Editing a helical minibinder against a Fulvivirga DUF2383 protein

An arginine stands out at this site, a long, positively charged side chain with methionines, leucines and glutamates for neighbors. It belongs to the target, a DUF2383 domain-containing protein from Fulvivirga, which faces a 63-residue minibinder built from two helices. All structures and binding effects described here come from computer prediction, not from experiments.

Target sequence: MRKMRLLIAAFVMGFCATVANAQSEEITDENLRRYALMMETVDAMKSEISVLTNEMIKNQEGMTGKRYLELSKGEGEPASEFEQKFMENITKMQDERKEAIGDVVQILATKMLPDGGKAYKAIKSALGSDESVKSRYNAILAEIQSPAEGA

Starting binder sequence: QKFFSSDEEFEELQKRFFVLISKKFKKLFKRIKRRSGVPDELLDILQEAFNYYLSYKKRRLKQ

Structure prediction before any mutation:
Amino acid sequence: MRKMRLLIAAFVMGFCATVANAQSEEITDENLRRYALMMETVDAMKSEISVLTNEMIKNQEGMTGKRYLELSKGEGEPASEFEQKFMENITKMQDERKEAIGDVVQILATKMLPDGGKAYKAIKSALGSDESVKSRYNAILAEIQSPAEGA
Amino acid sequence: QKFFSSDEEFEELQKRFFVLISKKFKKLFKRIKRRSGVPDELLDILQEAFNYYLSYKKRRLKQ
């Protein structure tokens, strides 16, 4: 049991060193920082869609969150003419905002990161699959978001 | 018994929401500038993207 824990610790340290070398070749701390800055902005835009959707549901007489979910999944009673129009309005709003946010991501990926969006795609992929890159990214996020001193 | 919300009511709700979002982004950019030491070039790019996002509704209404 103790030998297995020591082997695990040694493996982790060796693994960290390997990841640091990969970082220097493709994904730099500066590009991760730029990625973090743009994603703070993009995530704020994305969160607005959900909040507005909920506000539209709350402001619609005869609609509930539960009924909205049924309609979106094609479950429950068939949609009335009123319910069809409401769902069309929400979908139009969501699609228009998603399209605008997609344009924003393209602008930021090409202007804040190098290689015409290739660095953006490489970082996005690595954050989903590479624990070392994710760990570095989270450290950079913590630095950006940290309160002044005492933390 | 049920009542359609008008397209004008949906549009007005969205406009009010954009005002709230603008305030949220101003606070975000102030925090980014103060805490991260971000070069002005990057802040300008972020501001450009935000201005693009805010203006999408005007472009859609016009066309």

The arginine is the target's Arg97. The binder's first helix passes it and runs along the target's Met56, Leu52, Met45 and Leu37, while the second returns past the target's Met112, Leu108 and Ala100. Edits are always made in the binder, and each design is compared with the running best, initially the starting sequence.

Predicted affinity for the design with Ser36Tyr and Phe50Ile stays about the same. At the end of the first helix, Tyr36 gives up a backbone hydrogen bond to the target's Arg33, but meets its Leu37 and Ile144 and hydrogen bonds to its Glu40. In the second helix, position 50 shifts from the target's Met45 to Thr41. Gains and losses may cancel, and neither edit is kept.

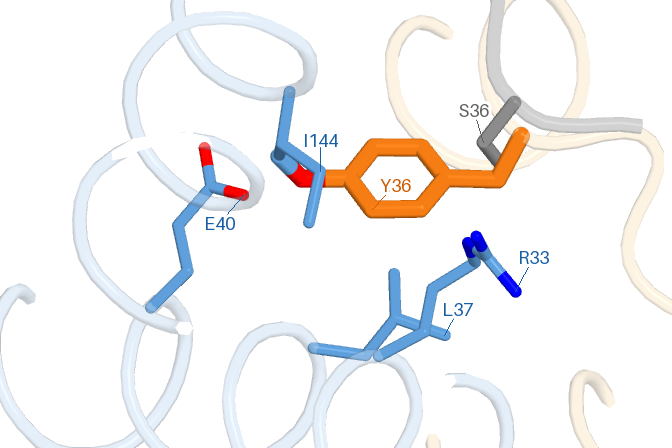
Ser36Tyr, with the old side chain in gray, the new one in orange and the target's Arg33, Leu37, Glu40 and Ile144 in blue. Throughout, dashed lines are the polar contacts of just the one model drawn; the description keeps to bonds found in a majority of the models.

Following Phe25Ser and Glu48Ala, the modelled complex is less stable, so both are dropped. Phe25, in the first helix, covers the target's Thr41, Ala44 and Met45, while the binder's Glu48, in the second, forms a salt bridge with the target's Lys111. Neither small replacement holds a contact, and either loss could be responsible.

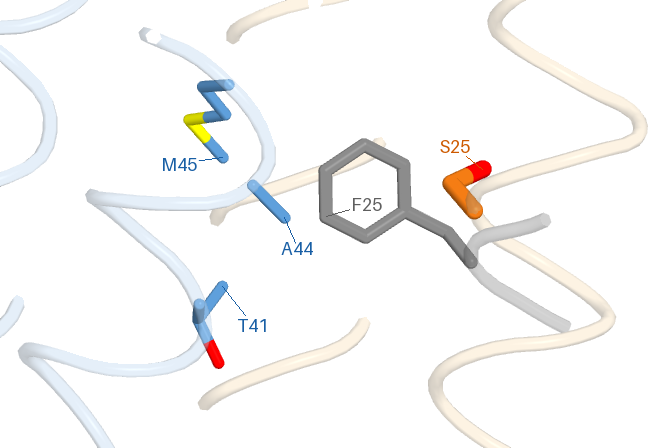
Phe25Ser with the target's Thr41, Ala44 and Met45.

Predicted binding after Phe3Ser and Leu28Arg is about the same. In the opening loop, Ser3 turns a glancing contact into a hydrogen bond with the target's Gln60. Leu28 rests against the target's Glu40, whereas Arg28 forms a salt bridge with it and reaches Ala44. Exposed polar pairs often gain little because water competes for them, which may apply here. The running best is unchanged.

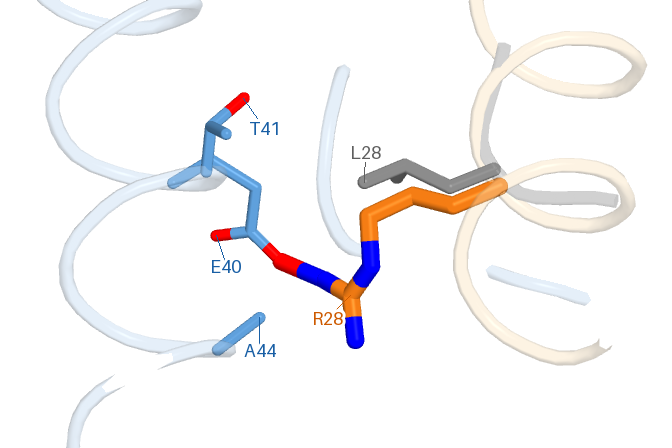
Leu28Arg with the target's Glu40, Thr41 and Ala44.

The computed effect of Ser36Gln is roughly neutral for binding. Glutamine retains the backbone hydrogen bond to the target's Arg33 and reaches the backbone of its Glu143 and Ile144, but the binder's Arg35 loses its bond to the target's Ser146. This looks like an even exchange, and Ser36 stays.

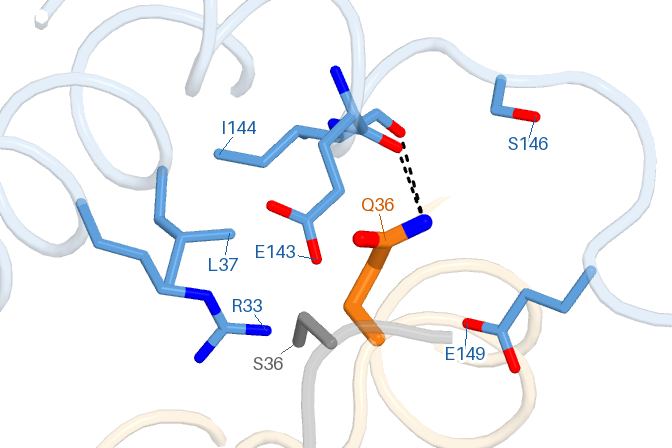
Ser36Gln with the target's Arg33, Glu143, Ile144 and Ser146.

Predicted affinity for the design with Gln14Lys and Phe25Asp goes down sharply. Gln14, in the first helix, touches the target's Leu52 and Met93 and hydrogen bonds to its Arg97, whereas lysine only grazes Leu52. Asp25 gives up the ring's hydrophobic contacts and brings negative charge near the target's Glu48. Both edits plausibly hurt, and both are discarded.

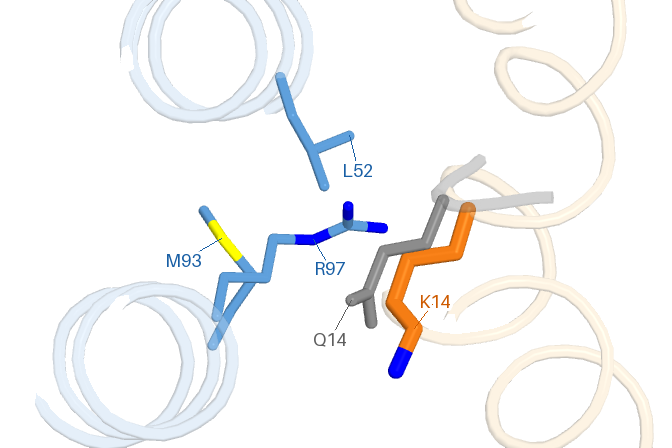
Gln14Lys with the target's Leu52, Met93 and Arg97.

Following Leu28Asn and Glu48Arg, the complex is predicted to be much less stable. Asn28 no longer touches the target's Glu40, and the binder's Arg48 finds no partner where glutamate paired with the target's Lys111. Reversing the charge beside a lysine is a likely cost, although its share cannot be separated. Neither edit carries forward.

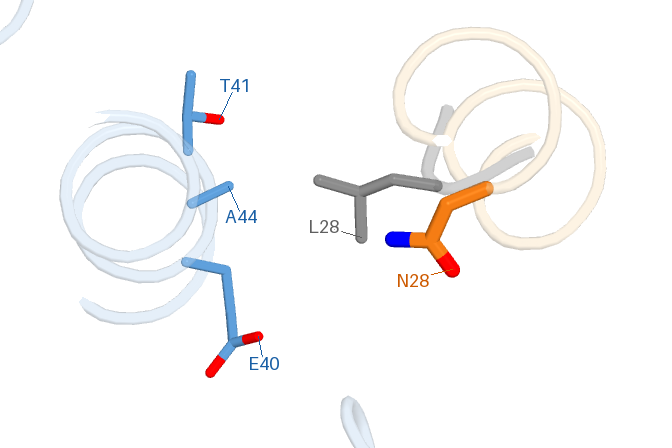
Leu28Asn with the target's Glu40, Thr41 and Ala44.

Modelled binding after Leu13Ile and Phe25Leu is essentially the same. Ile13, in the first helix, loses touch with the target's Met56. Leu25 lets go of the target's Thr41 but still covers Ala44 and Met45. Set beside serine and aspartate, this suggests that position 25 needs hydrophobic bulk, though not necessarily a ring. The running best stands.

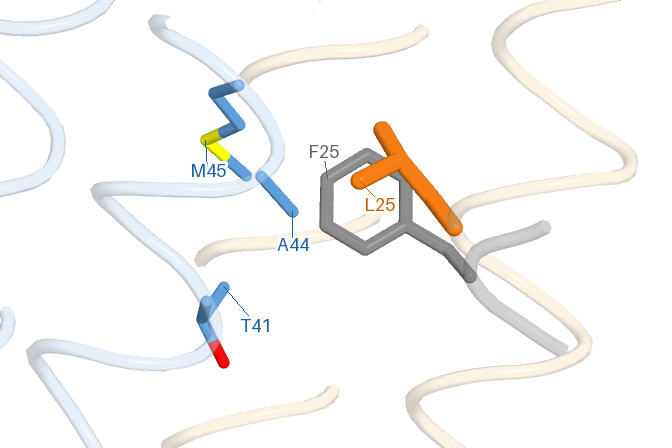
Phe25Leu with the target's Thr41, Ala44 and Met45.

The predicted effect of Ala49Phe is strongly unfavorable for binding. Ala49 sits in the second helix, directly against the target's Leu108. With phenylalanine, the binder cannot be placed reliably, so there are no new contacts to read. The likely reason is that a ring cannot fit where a methyl group lets helices approach closely. Alanine stays.

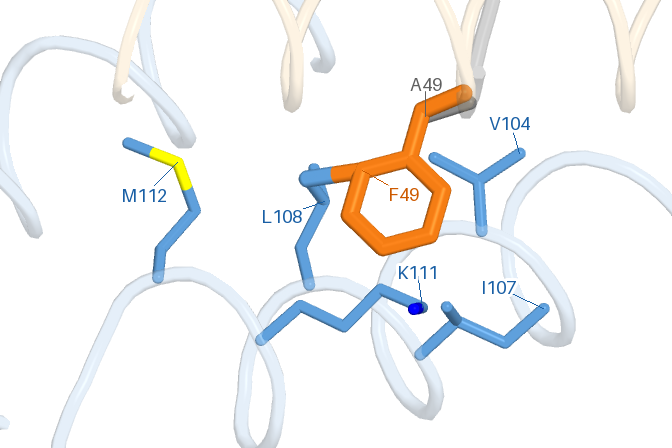
Ala49Phe with the target's Val104, Ile107, Leu108, Lys111 and Met112.

Predicted affinity for the Phe10Met variant stays about level. Early in the first helix, Phe10 lies against the target's Met56 and Asn89, while methionine merely brushes Met56. The contacts do not explain why this costs so little. The edit is not kept.

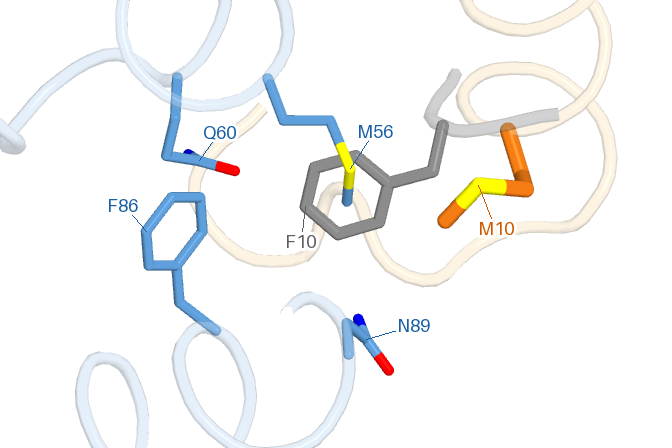
Phe10Met with the target's Met56, Phe86 and Asn89.

Following Phe17Gln, the modelled complex is more stable, and this design becomes the running best. Midway along the first helix, Phe17 leans on the target's Glu48, Val51 and Leu52. Glutamine keeps the Leu52 contact and hydrogen bonds to both the target's Glu48 backbone and its Arg97. An amide can donate and accept hydrogen bonds, which probably suits this partly polar spot better than a ring does.

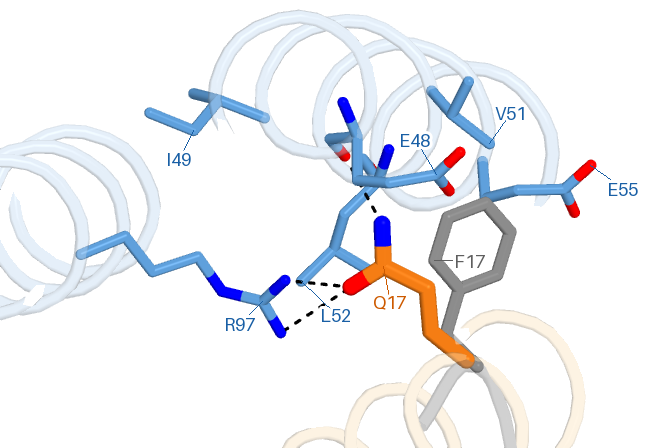
Phe17Gln with the target's Glu48, Val51, Leu52 and Arg97.

Predicted binding after Lys24His is weaker. In the running best, Lys24 of the first helix forms a salt bridge with the target's Glu48. Histidine, shorter and mostly uncharged, makes no lasting contact. The lost charge pair is the likely cause, and lysine is retained.

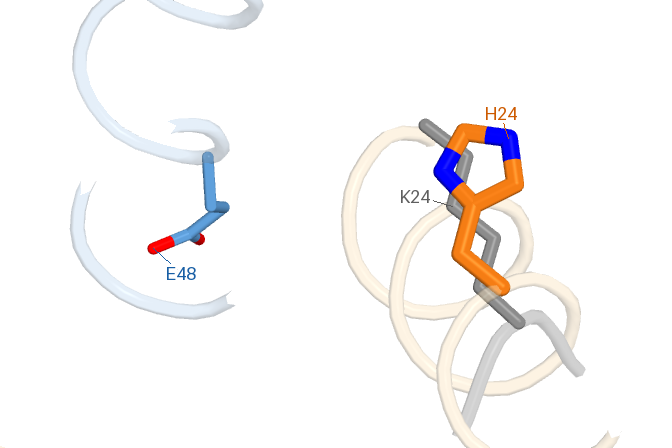
Lys24His with the target's Glu48.

Together, Gln1His and Gln14Lys have an unfavorable computed effect on binding. At the binder's tip, His1 picks up a contact with the target's Glu61. Lys14 again loses the hydrogen bond to the target's Arg97, and the binder's Gln17 loses its own as well. Both designs containing Lys14 fare worse, suggesting that positive charge is unwelcome here, though neither isolates it. Both edits are dropped.

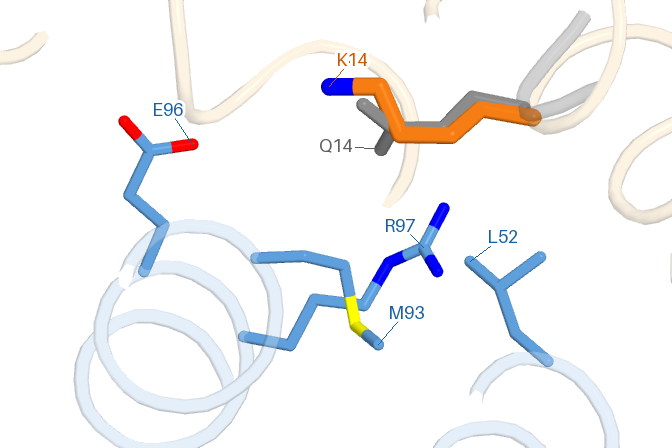
Gln14Lys with the target's Leu52, Met93, Glu96 and Arg97.

Predicted affinity for the design with Phe10Met and Leu28Val goes down. Met10 loses the ring's contacts with the target's Met56 and Met93, while Val28 still touches its Glu40. The binder's Gln14 and Lys24 also come away from their polar partners. Phe10Met alone was tolerated before Gln17 arrived, so the cost could lie in the valine, the pairing or the changed background. The running best remains.

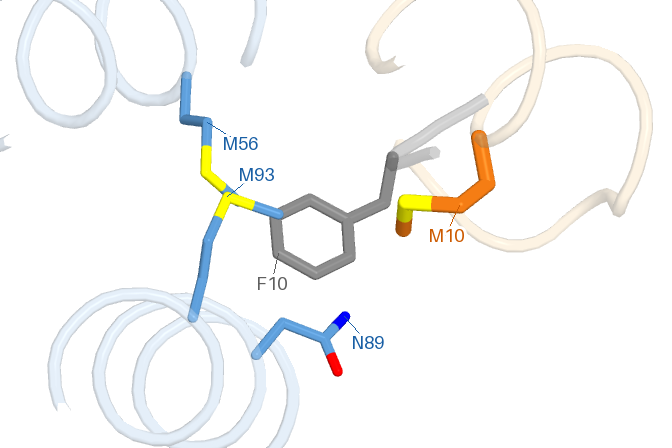
Phe10Met with the target's Met56, Asn89 and Met93.

Following Ile32Phe and Leu42Glu, the complex is predicted to be more stable, and both edits join the running best. Late in the first helix, Ile32 scarcely reaches the target's Leu37, whereas phenylalanine spans Leu37, Glu40 and Ile144. Early in the second, Glu42 keeps leucine's contacts with the target's Arg34 and Met112 and adds salt bridges to its Arg33 and Arg34, despite the nearby negative charge of its Glu30. Fuller packing, charge pairing or both could explain the gain.

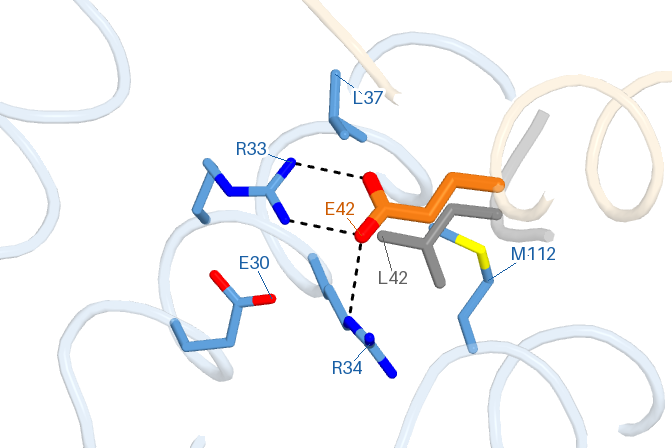
Leu42Glu with the target's Glu30, Arg33, Arg34 and Met112.

Computed binding after Val38Ile and Ile45Val is weaker, and neither is kept. Position 38, in the connecting loop, still touches the target's Leu37, and position 45, in the second helix, still meets its Lys111 and Met112. A distant salt bridge between the binder's Asp7 and the target's Lys85 disappears, but the local contacts offer no clear explanation.

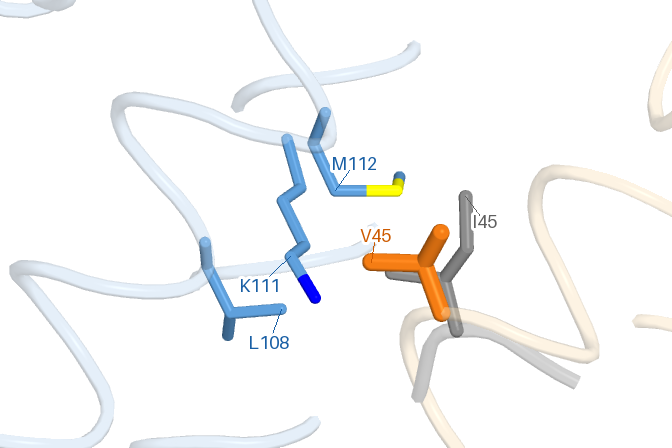
Ile45Val with the target's Leu108, Lys111 and Met112.

The modelled effect of Phe32Met with Leu46Phe is unfavorable for binding. Met32 holds only the target's Leu37, releasing Glu40 and Ile144. In the second helix, Phe46 adds the target's Leu37, Met38 and Thr41 to leucine's partners, Leu108 and Met112. Touching more residues need not mean fitting better: the new ring may crowd the interface, or losing the ring at 32 may dominate. Both edits are set aside.

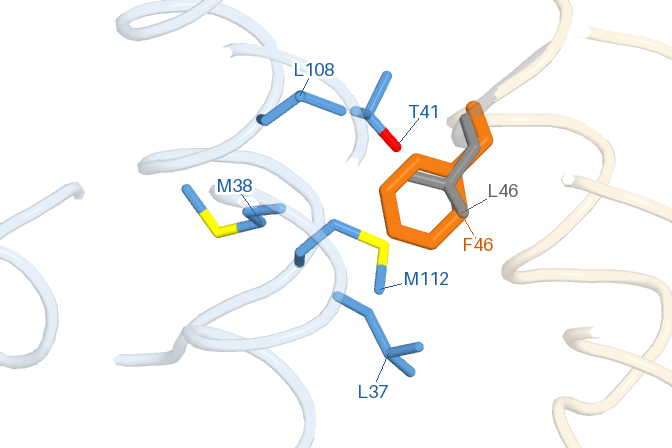
Leu46Phe with the target's Leu37, Met38, Thr41, Leu108 and Met112.

Predicted affinity for the Phe4Arg variant is little changed. In the opening loop, Phe4 contacts the target's Gln60 and Phe86, while arginine settles on nothing. The binder's Asp7 gains a hydrogen bond to the target's Asn89, which may compensate, or the loop may simply contribute little. Phe4 stays.

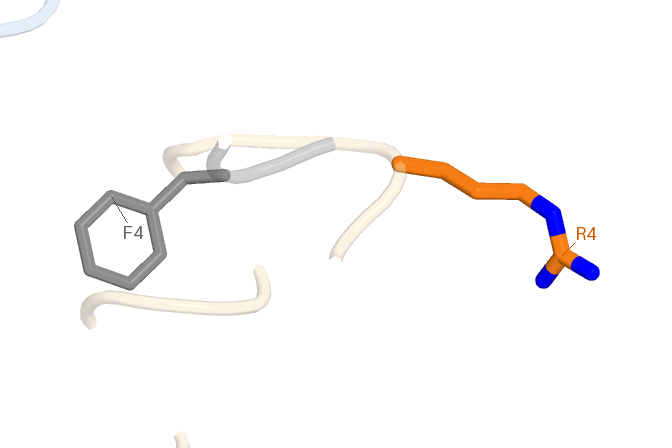
Phe4Arg, with the previous binder laid onto the new pose and no target residue close enough to draw.

Following Arg34Val and Lys57Gln, the modelled complex is more stable, making this the running best. The binder's position 34, late in the first helix, has no lasting target contact before or after. In the second helix, Gln57 trades lysine's salt bridge with the target's Glu96 for contact with Arg97, and the binder's Tyr56 gains a hydrogen bond to the target's Glu99. Removing positive charge near Arg97 may help, but neither edit is tested alone.

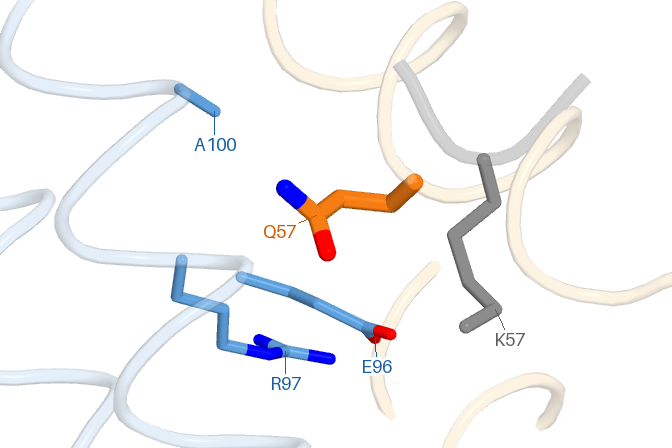
Lys57Gln with the target's Glu96, Arg97 and Ala100.

This last design is the best overall, carrying Phe17Gln, Ile32Phe, Arg34Val, Leu42Glu and Lys57Gln. Its interface is modelled with confidence, and its predicted binding is far better than that of the start.

Final binder sequence: QKFFSSDEEFEELQKRQFVLISKKFKKLFKRFKVRSGVPDEELDILQEAFNYYLSYQKRRLKQ

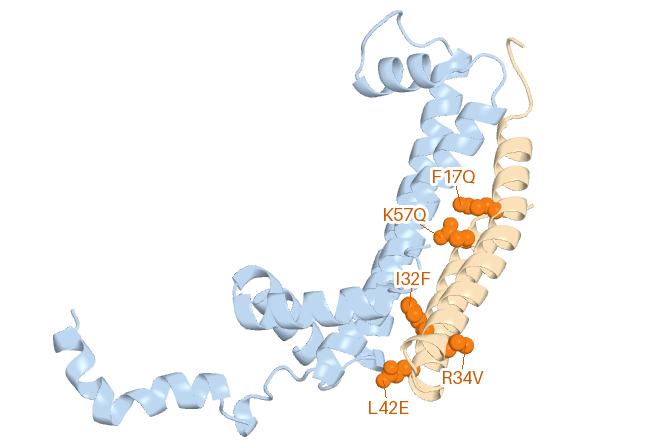
The whole final complex, with the target pale blue, the binder pale orange and side chains that differ from the start shown as orange spheres.

The predictions favor neutral amides around the target's Arg97, most clearly at binder position 17, and probably at 14 and 57. They favor hydrophobic bulk at binder position 25, over the target's Ala44 and Met45, a ring at 32, against its Leu37 and Ile144, and a small side chain at 49, facing its Leu108. Opposite charges appear to secure the edges: binder Lys24 with target Glu48, binder Glu48 with target Lys111, and binder Glu42 with target Arg33 and Arg34. The binder's opening loop and position 36 seem tolerant.

The predictions argue most directly against a bulky residue at binder position 49 and against giving up the lysine at 24. With less certainty, since these edits come in pairs, they also disfavor lysine at 14, small polar or acidic residues at 25, and removing or reversing the binder's negative charge at 48.